Side-chain changes in a minibinder designed against a Clostridium bacteriocin

The target was a bacteriocin from Clostridium.

Target sequence: MKKITTLVLSVALFSGIFCQSAFATSASRSTSACNGKLTSDVWIQSMSDHDGTGEFQVAAKYSGTKPRYANWIKTQWEFYSVGVGAGITWSGITANVSGSGHSTGSYWKNTNSRSASFRGRVSGNGLCLYVGCTNTATMFAWGKPYSTLAKV

Starting minibinder sequence: MEEEKKLIKKYQKIVKKLKTKKDYKEFLKSLRKEREELKRRKIEVEREMEEEEEGSGRYEELEEELEFIEWEQEMVEQLIYGIESYMASN

Co-folded model of the target and the binder:
């Protein structure tokens, strides 16, 4: 019997749909904030290649100058999966934080800042056909909150 | 209204019920049909946007619809890929 699974994985790794780096999904969404924008970014490597682990990155970014810094700014991510028996486990690359479950996530918040970001790894359990992530960017500046959401 | 959550729940529900090879084949057929419908909807939205002034309320509604379509297209493509890969391995 030929190793069809190995061939599919090899072809996916070389021909365009790659387990971790070549089939990345990203989204970005902005809203007006002060005299600039608040942007939510989310990027996730595909996990549909059944390797089980992909990198992800999320960010909240403020581009205004009045004020130059938000009182606080937060990136808040939440994973979801489509699959059979599917669950999610994620962890930070540098930060010692993690989570698991059918829907799981966390946040990273900075004070007196223009941005908040997080890098991690995410794994799916079971037959995981799709792993998505919502990222909500929020900030507070000059007495007013702002929010926008990007989704993959 | 959270249209994205409804769509995610729809696919989650369908995938939970897949048990037989026939079930997977039928779902794959429906995904391929949805892929073609999304292509048509995207073209229609893009054409309508050409008739609207950028920054108008209608143009912004169409931009949101286009973003939704593009998000759904990516999920459908990955679902198709996943199902095809699973069936080839089993």
């Amino acid at each position: 019997m030929k190793k069809i699974t190995t061939l599919v994985l090899s072809v996916a790794l070389f021909s365009g749909i790659f387990c971790q780096s070549a089939f990345a999904t990203s989204a970005s969404r902005s809203t007006s904030a002060c005299n600039g924008k608040l942007t939510s970014d989310v990027w996730i490597q595909s996990m549909s290649d059944h390797d089980g682990t992909g990198e992800f990155q999320v960010a909240a970014k403020y581009s205004g100058t009045k004020p130059r810094y938000a009182n606080w700014i937060k990136t808040q991510w939440e994973f979801y999966s489509v699959g059979v028996g599917a669950g999610i486990t994620w962890s930070g690359i540098t930060a010692n934080v993690s989570g698991s479950g059918h829907s799981t996530g966390s946040y990273w918040k900075n004070t007196n800042s223009r941005s908040a970001s997080f890098r991690g790894r995410v794994s799916g359990n079971g037959l995981c056909l799709y792993v998505g992530c919502t990222n909500t960017a929020t900030m507070f500046a000059w007495g007013k909150p702002y929010s926008t959401l990007a989704k993959v | 209204m959270e249209e994205e959550k409804k769509l995610i729940k729809k696919y989650q529900k369908i995938v939970k019920k897949l048990k037989t090879k026939k079930d997977y084949k039928e779902f794959l057929k429906s995904l391929r049909k949805e892929r073609e419908e999304l292509k048509r909807r995207k073209i229609e939205v893009e054409r309508e946007m050409e008739e609207e002034e950028e920054g108008s309320g209608r143009y912004e509604e169409l931009e949101e619809e286009l973003e939704f379509i593009e998000w759904e297209q990516e999920m459908v493509e990955q679902l198709i890929y996943g199902i095809e890969s699973y069936m080839a391995s089993n």

All structures and outcomes described here were predicted rather than measured, and real binding may differ.

The first mutant, Y86R in binder helix 3, ranked lower than the starting design. Y86 had rested against target L127, whereas the arginine version could not be placed reliably. An aromatic ring probably suited this nonpolar neighbour better than a charged group did.

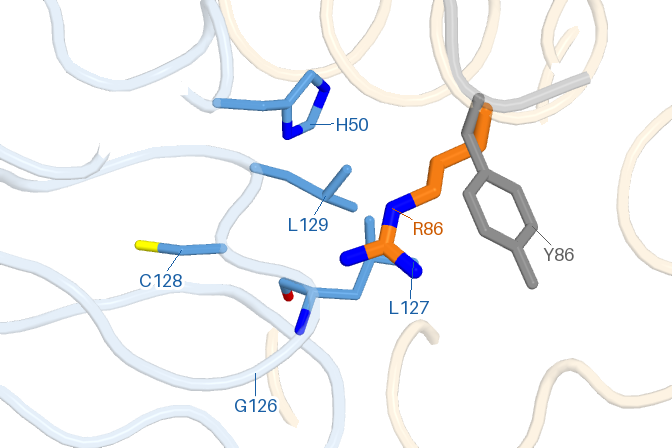
Y86R overlaid on the earlier pose near target H50, L127 and L129, with the old side chain gray, the new one orange and target residues blue. Dashes in these pictures mark polar contacts in a single prediction; the discussion ignores those that don't recur across predictions.

L79M, also in helix 3, brought a large predicted gain and became the current lead. Methionine lay against target V82 and L129 just as leucine had, but the binder shifted and its Y24 reached target L127. The flexible, unbranched chain may have let the helices settle more closely onto this hydrophobic patch.

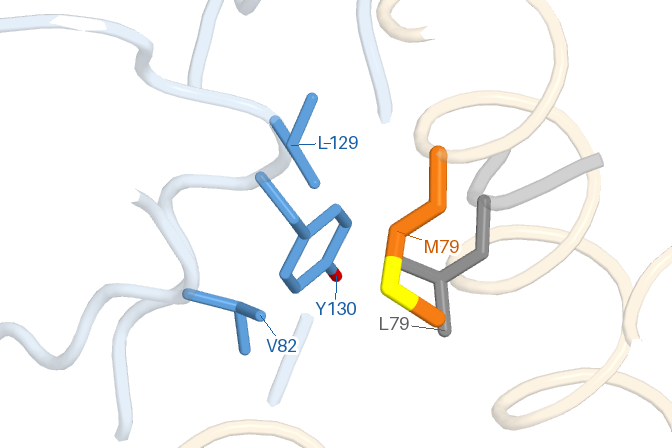
L79M beside target V82, L129 and Y130.

The calculation strongly disfavored E74R/M75F/Y86D, all in helix 3. In the current lead these positions touched target T25, Y130 and L127, respectively, but the mutant had no dependable pose. Charge reversal, a rigid ring in place of methionine or an acid beside leucine could each have contributed.

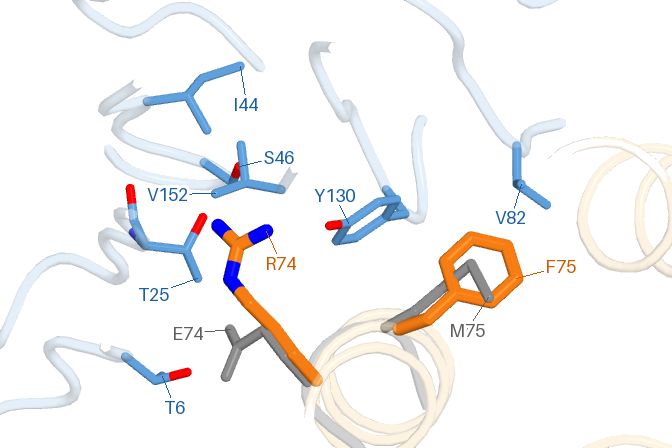
E74R and M75F overlaid on the earlier pose, near target T25, V82 and Y130.

Y11D/F27W, in helices 1 and 2, produced a large predicted loss. Binder Y11 had leaned on target V82 and F27 had grazed target L129, and no convincing arrangement emerged once both were replaced. A charge beside valine or crowding by the larger ring might have been responsible.

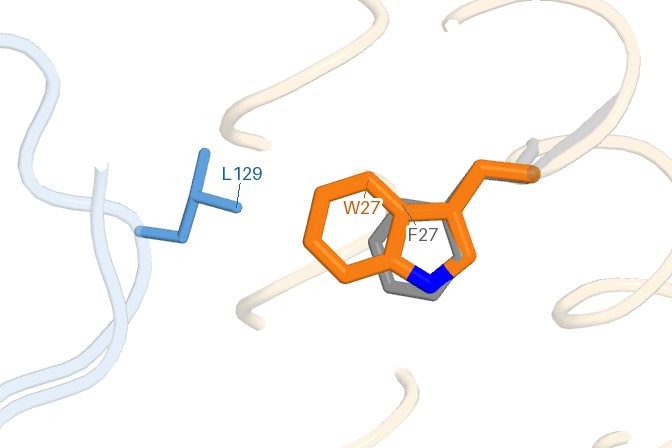
F27W overlaid on the earlier pose beside target L129.

M1G, in the binder's N-terminal loop, was predicted to be harmful. Methionine had only brushed target L149, yet with glycine, which held no stable contact, the pose moved. Binder Y11 left target V82, and binder E67 lost its salt bridge to target R29, suggesting that the terminal side chain helped position the binder.

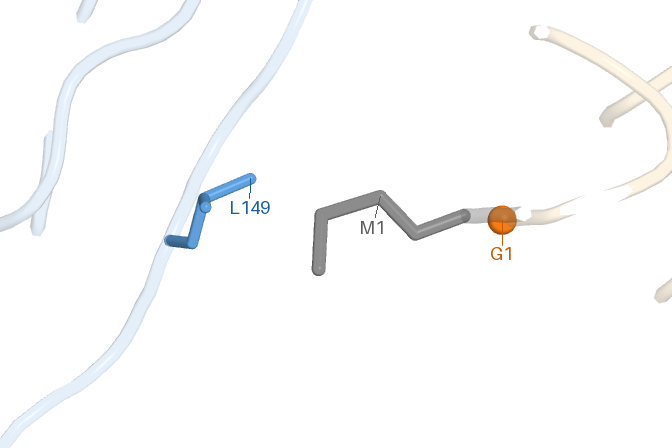
M1G beside target L149.

E74N/Y81K, in helix 3, ranked higher, and both changes were carried forward. Where glutamate had simply touched target T25, asparagine also met target L9 and hydrogen-bonded to target T25 and Y130. K81 kept little of the tyrosine's contact with target F23, and in the adjusted pose binder M1 reached target K151. An amide can both donate and accept hydrogen bonds, which plausibly suited the target hydroxyls, although N74 was not tested alone.

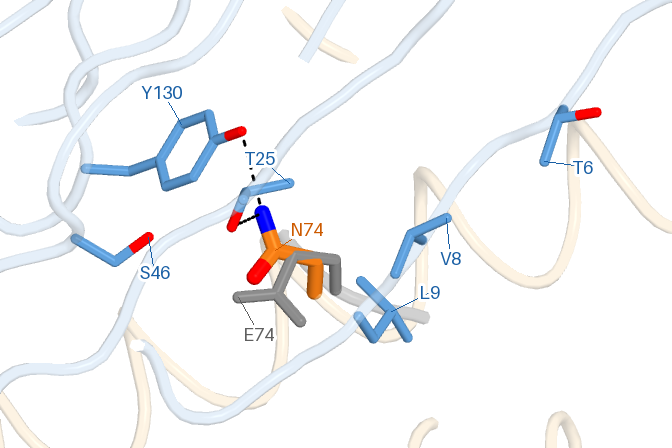
E74N among target L9, T25, S46 and Y130.

G82A, in helix 3, was predicted to be helpful and joined the current lead. Glycine had scarcely reached target L129, while alanine sat against it. The added methyl group probably filled a small hydrophobic gap, and alanine's preference for helices may also have helped.

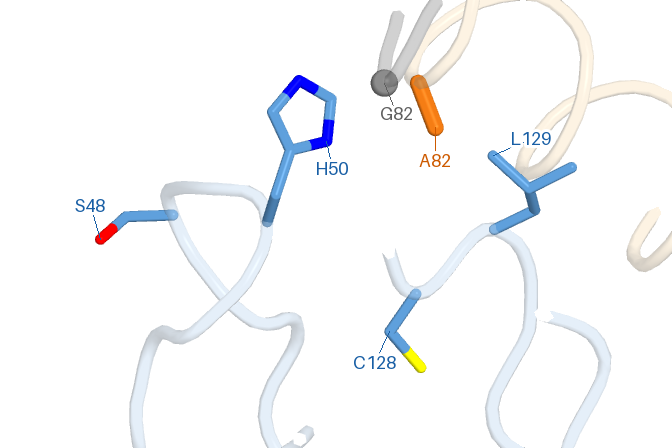
G82A near target S48, H50, C128 and L129.

Q12M/Y24W/I83T, in helices 1, 2 and 3 respectively, was favored by the calculation and became the current lead. M12 gave up glutamine's hydrogen bond to the backbone of target S81 but stayed against target V82. W24 still met target L127, and T83 retained only a trace of isoleucine's contact with target L129. New packing appeared between binder I8, F27 and W71 and target V82, L129 and Y80, respectively. A broader nonpolar fit seemed to outweigh the losses, though no single change could be credited.

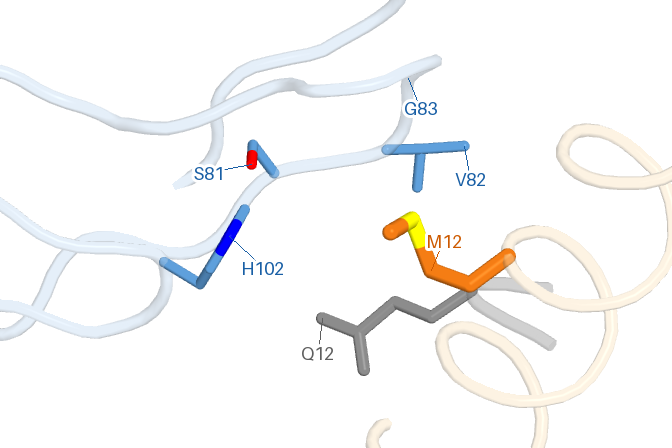
Q12M beside target S81, V82 and G83.

The helix 3 mutant E67A was predicted to bind worse. Glutamate had touched target T5 and formed salt bridges with target R29 and K151, whereas alanine made no lasting contact. The loss most likely came from leaving these basic residues without that acidic partner.

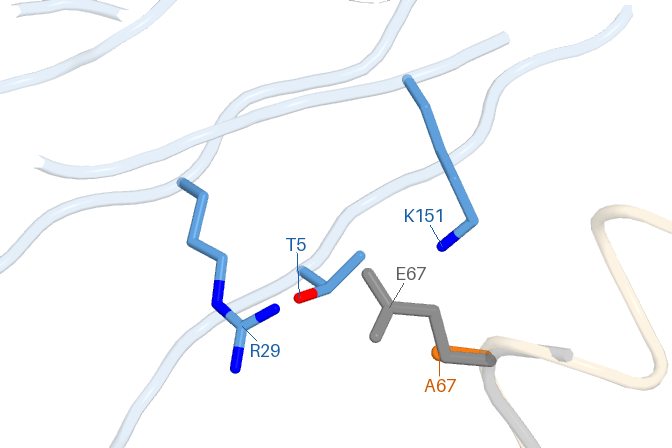
E67A near target T5, R29 and K151.

E70L, one turn along the same helix, was predicted to be harmless but brought no gain, and it was not kept. Leucine settled against target L7, which glutamate had only skimmed. The contacts did not explain why this added packing left the ranking essentially unchanged.

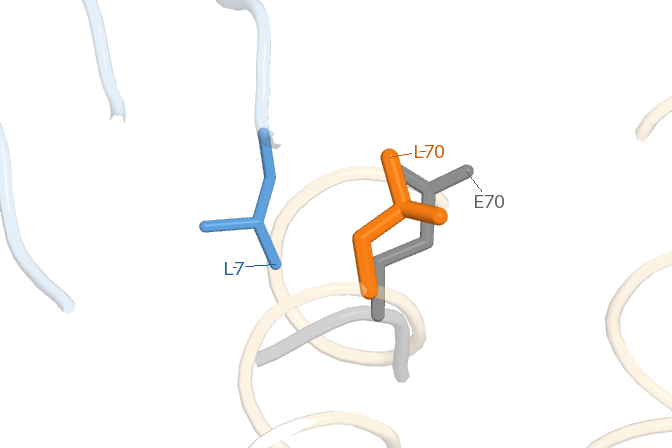
E70L beside target L7.

W71M/N74E/Y86V, all in helix 3, ranked far lower than the current lead. W71 had hydrogen-bonded to target Y80 and lain against target Y80, K151 and V152, while N74 had bonded to target T25 and Y130 and Y86 had covered target L127. The mutant docked differently, with M71 just reaching target L7, E74 on target I4 and V86 on target V82. Removing the rings and hydrogen bonds together probably left too little to hold the earlier orientation.

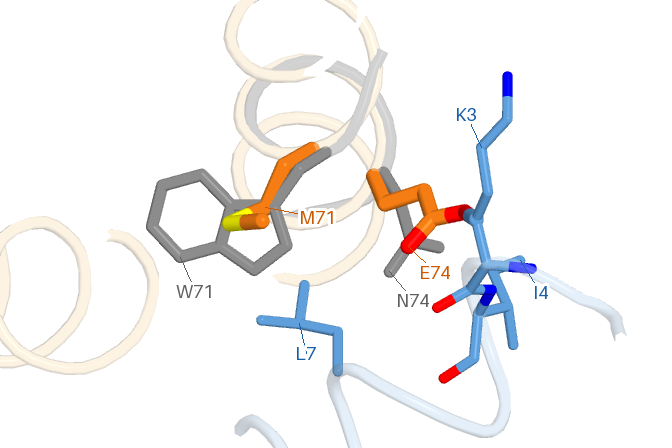
N74E and W71M near target K3, I4 and L7, with the old binder overlaid on the new pose.

A large predicted loss followed V15W/W24Y, in helices 1 and 2. V15 had nestled against target G83, V84 and L129, and W24 against target L127, but the mutant's placement was uncertain. Earlier leads had tolerated Y24, so crowding by tryptophan at position 15 was the likelier cause, though it was not isolated.

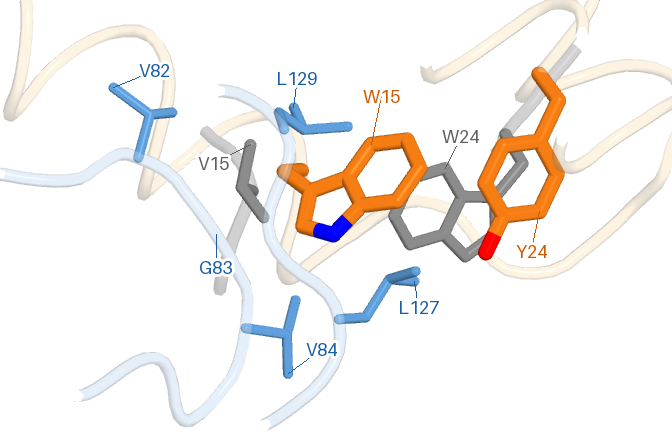
V15W and W24Y with target V82, G83, V84, L127 and L129.

I8L/N74E/Q78N, spanning helices 1 and 3, was disfavored. L8 kept isoleucine's contact with target Y80 but not V82, and E74 touched target T25 without asparagine's hydrogen bonds. N78 stayed on target Y130, met target S21 and bonded to the backbone of target A22. As the pose shifted, binder S85 and Y86 reached target F18, but binder V15 left target V84 and binder E67 lost its salt bridge to target K151. The new contacts apparently did not make up for those surrendered.

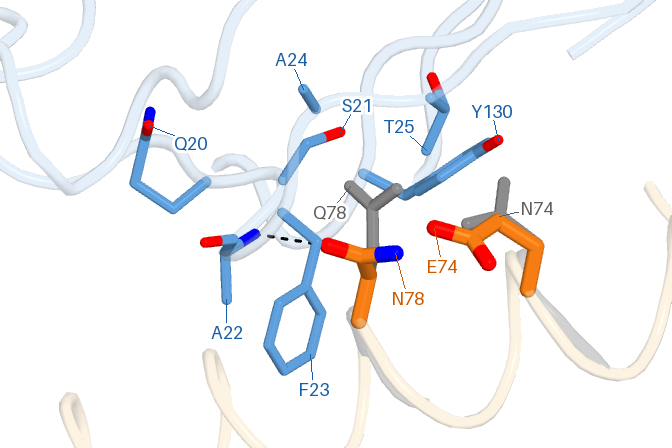
Q78N and N74E near target S21, A22, T25 and Y130, with the old binder overlaid on the new pose.

At the N-terminus, M1K ranked lower. Methionine in the current lead lay against target T134, L149 and K151, whereas lysine found no steady partner, and the salt bridge from binder E67 to target K151 disappeared. Lost nonpolar packing would account for both this result and that of M1G, with repulsion between the lysines a possible further cost here.

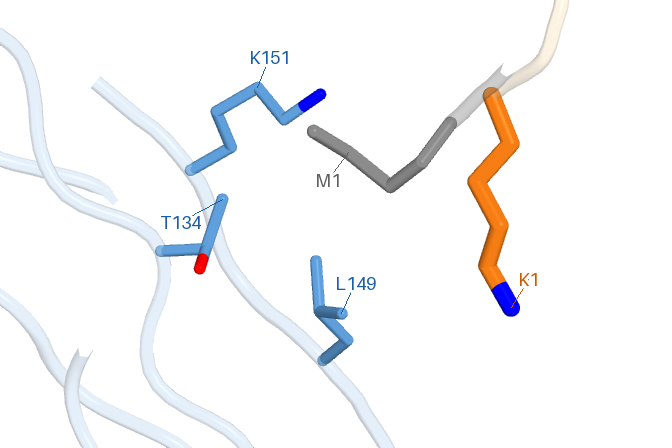
M1K near target T134, L149 and K151.

M1K/E67M, pairing the terminal change with one in helix 3, was also predicted to bind worse than the current lead. K1 again lacked methionine's contacts, and M67 still touched target T5 but could not form salt bridges with target R29 and K151. A neutral side chain at position 67 thus failed to rescue M1K, although its own effect was not isolated.

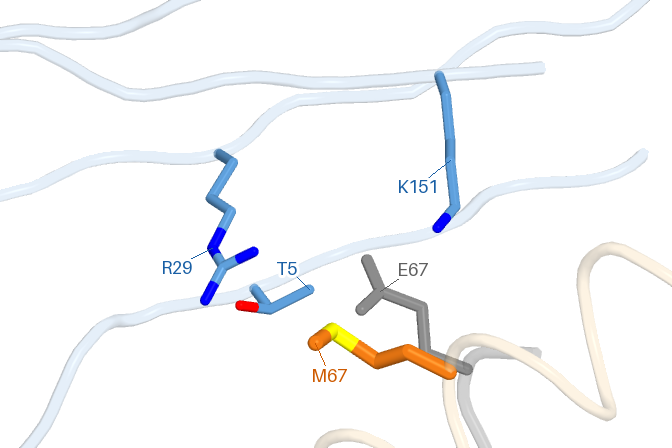
E67M near target T5, R29 and K151.

The best design overall carried Q12M/Y24W/E74N/L79M/Y81K/G82A/I83T. It ranked far higher than the starting design, and its interface was predicted with confidence.

Final sequence: MEEEKKLIKKYMKIVKKLKTKKDWKEFLKSLRKEREELKRRKIEVEREMEEEEEGSGRYEELEEELEFIEWEQNMVEQMIKATESYMASN

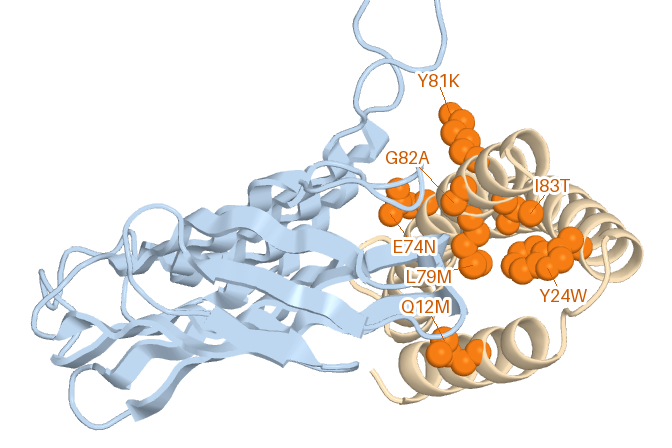
The whole final complex, with the target pale blue, the binder pale orange and side chains that differ from the start as orange spheres.

Taken together, the predictions favored a binder that covered the hydrophobic strand surface of the target around Y80, V82, L127 and L129 with nonpolar side chains of suitable size. Flexible M79 and small A82 were the best supported binder choices, since each helped as a single change. Around them, binder I8, Y11, M12, V15 and F27 extended the packing, aromatic W24 and Y86 met target L127, and W71 both packed against and hydrogen-bonded to target Y80.

Beyond this patch, the favored binder had methionine at position 1 beside target L149 and K151, an acid at 67 facing target R29 and K151, and, on less direct evidence, an amide at 74 for target T25 and Y130. The calculation disfavored glycine or lysine at binder position 1, removal of the acid at 67 and arginine at 86. Combined changes also argued, less certainly, against an acid at 11, 74 or 86, added bulk at 15 and loss of the ring at 71.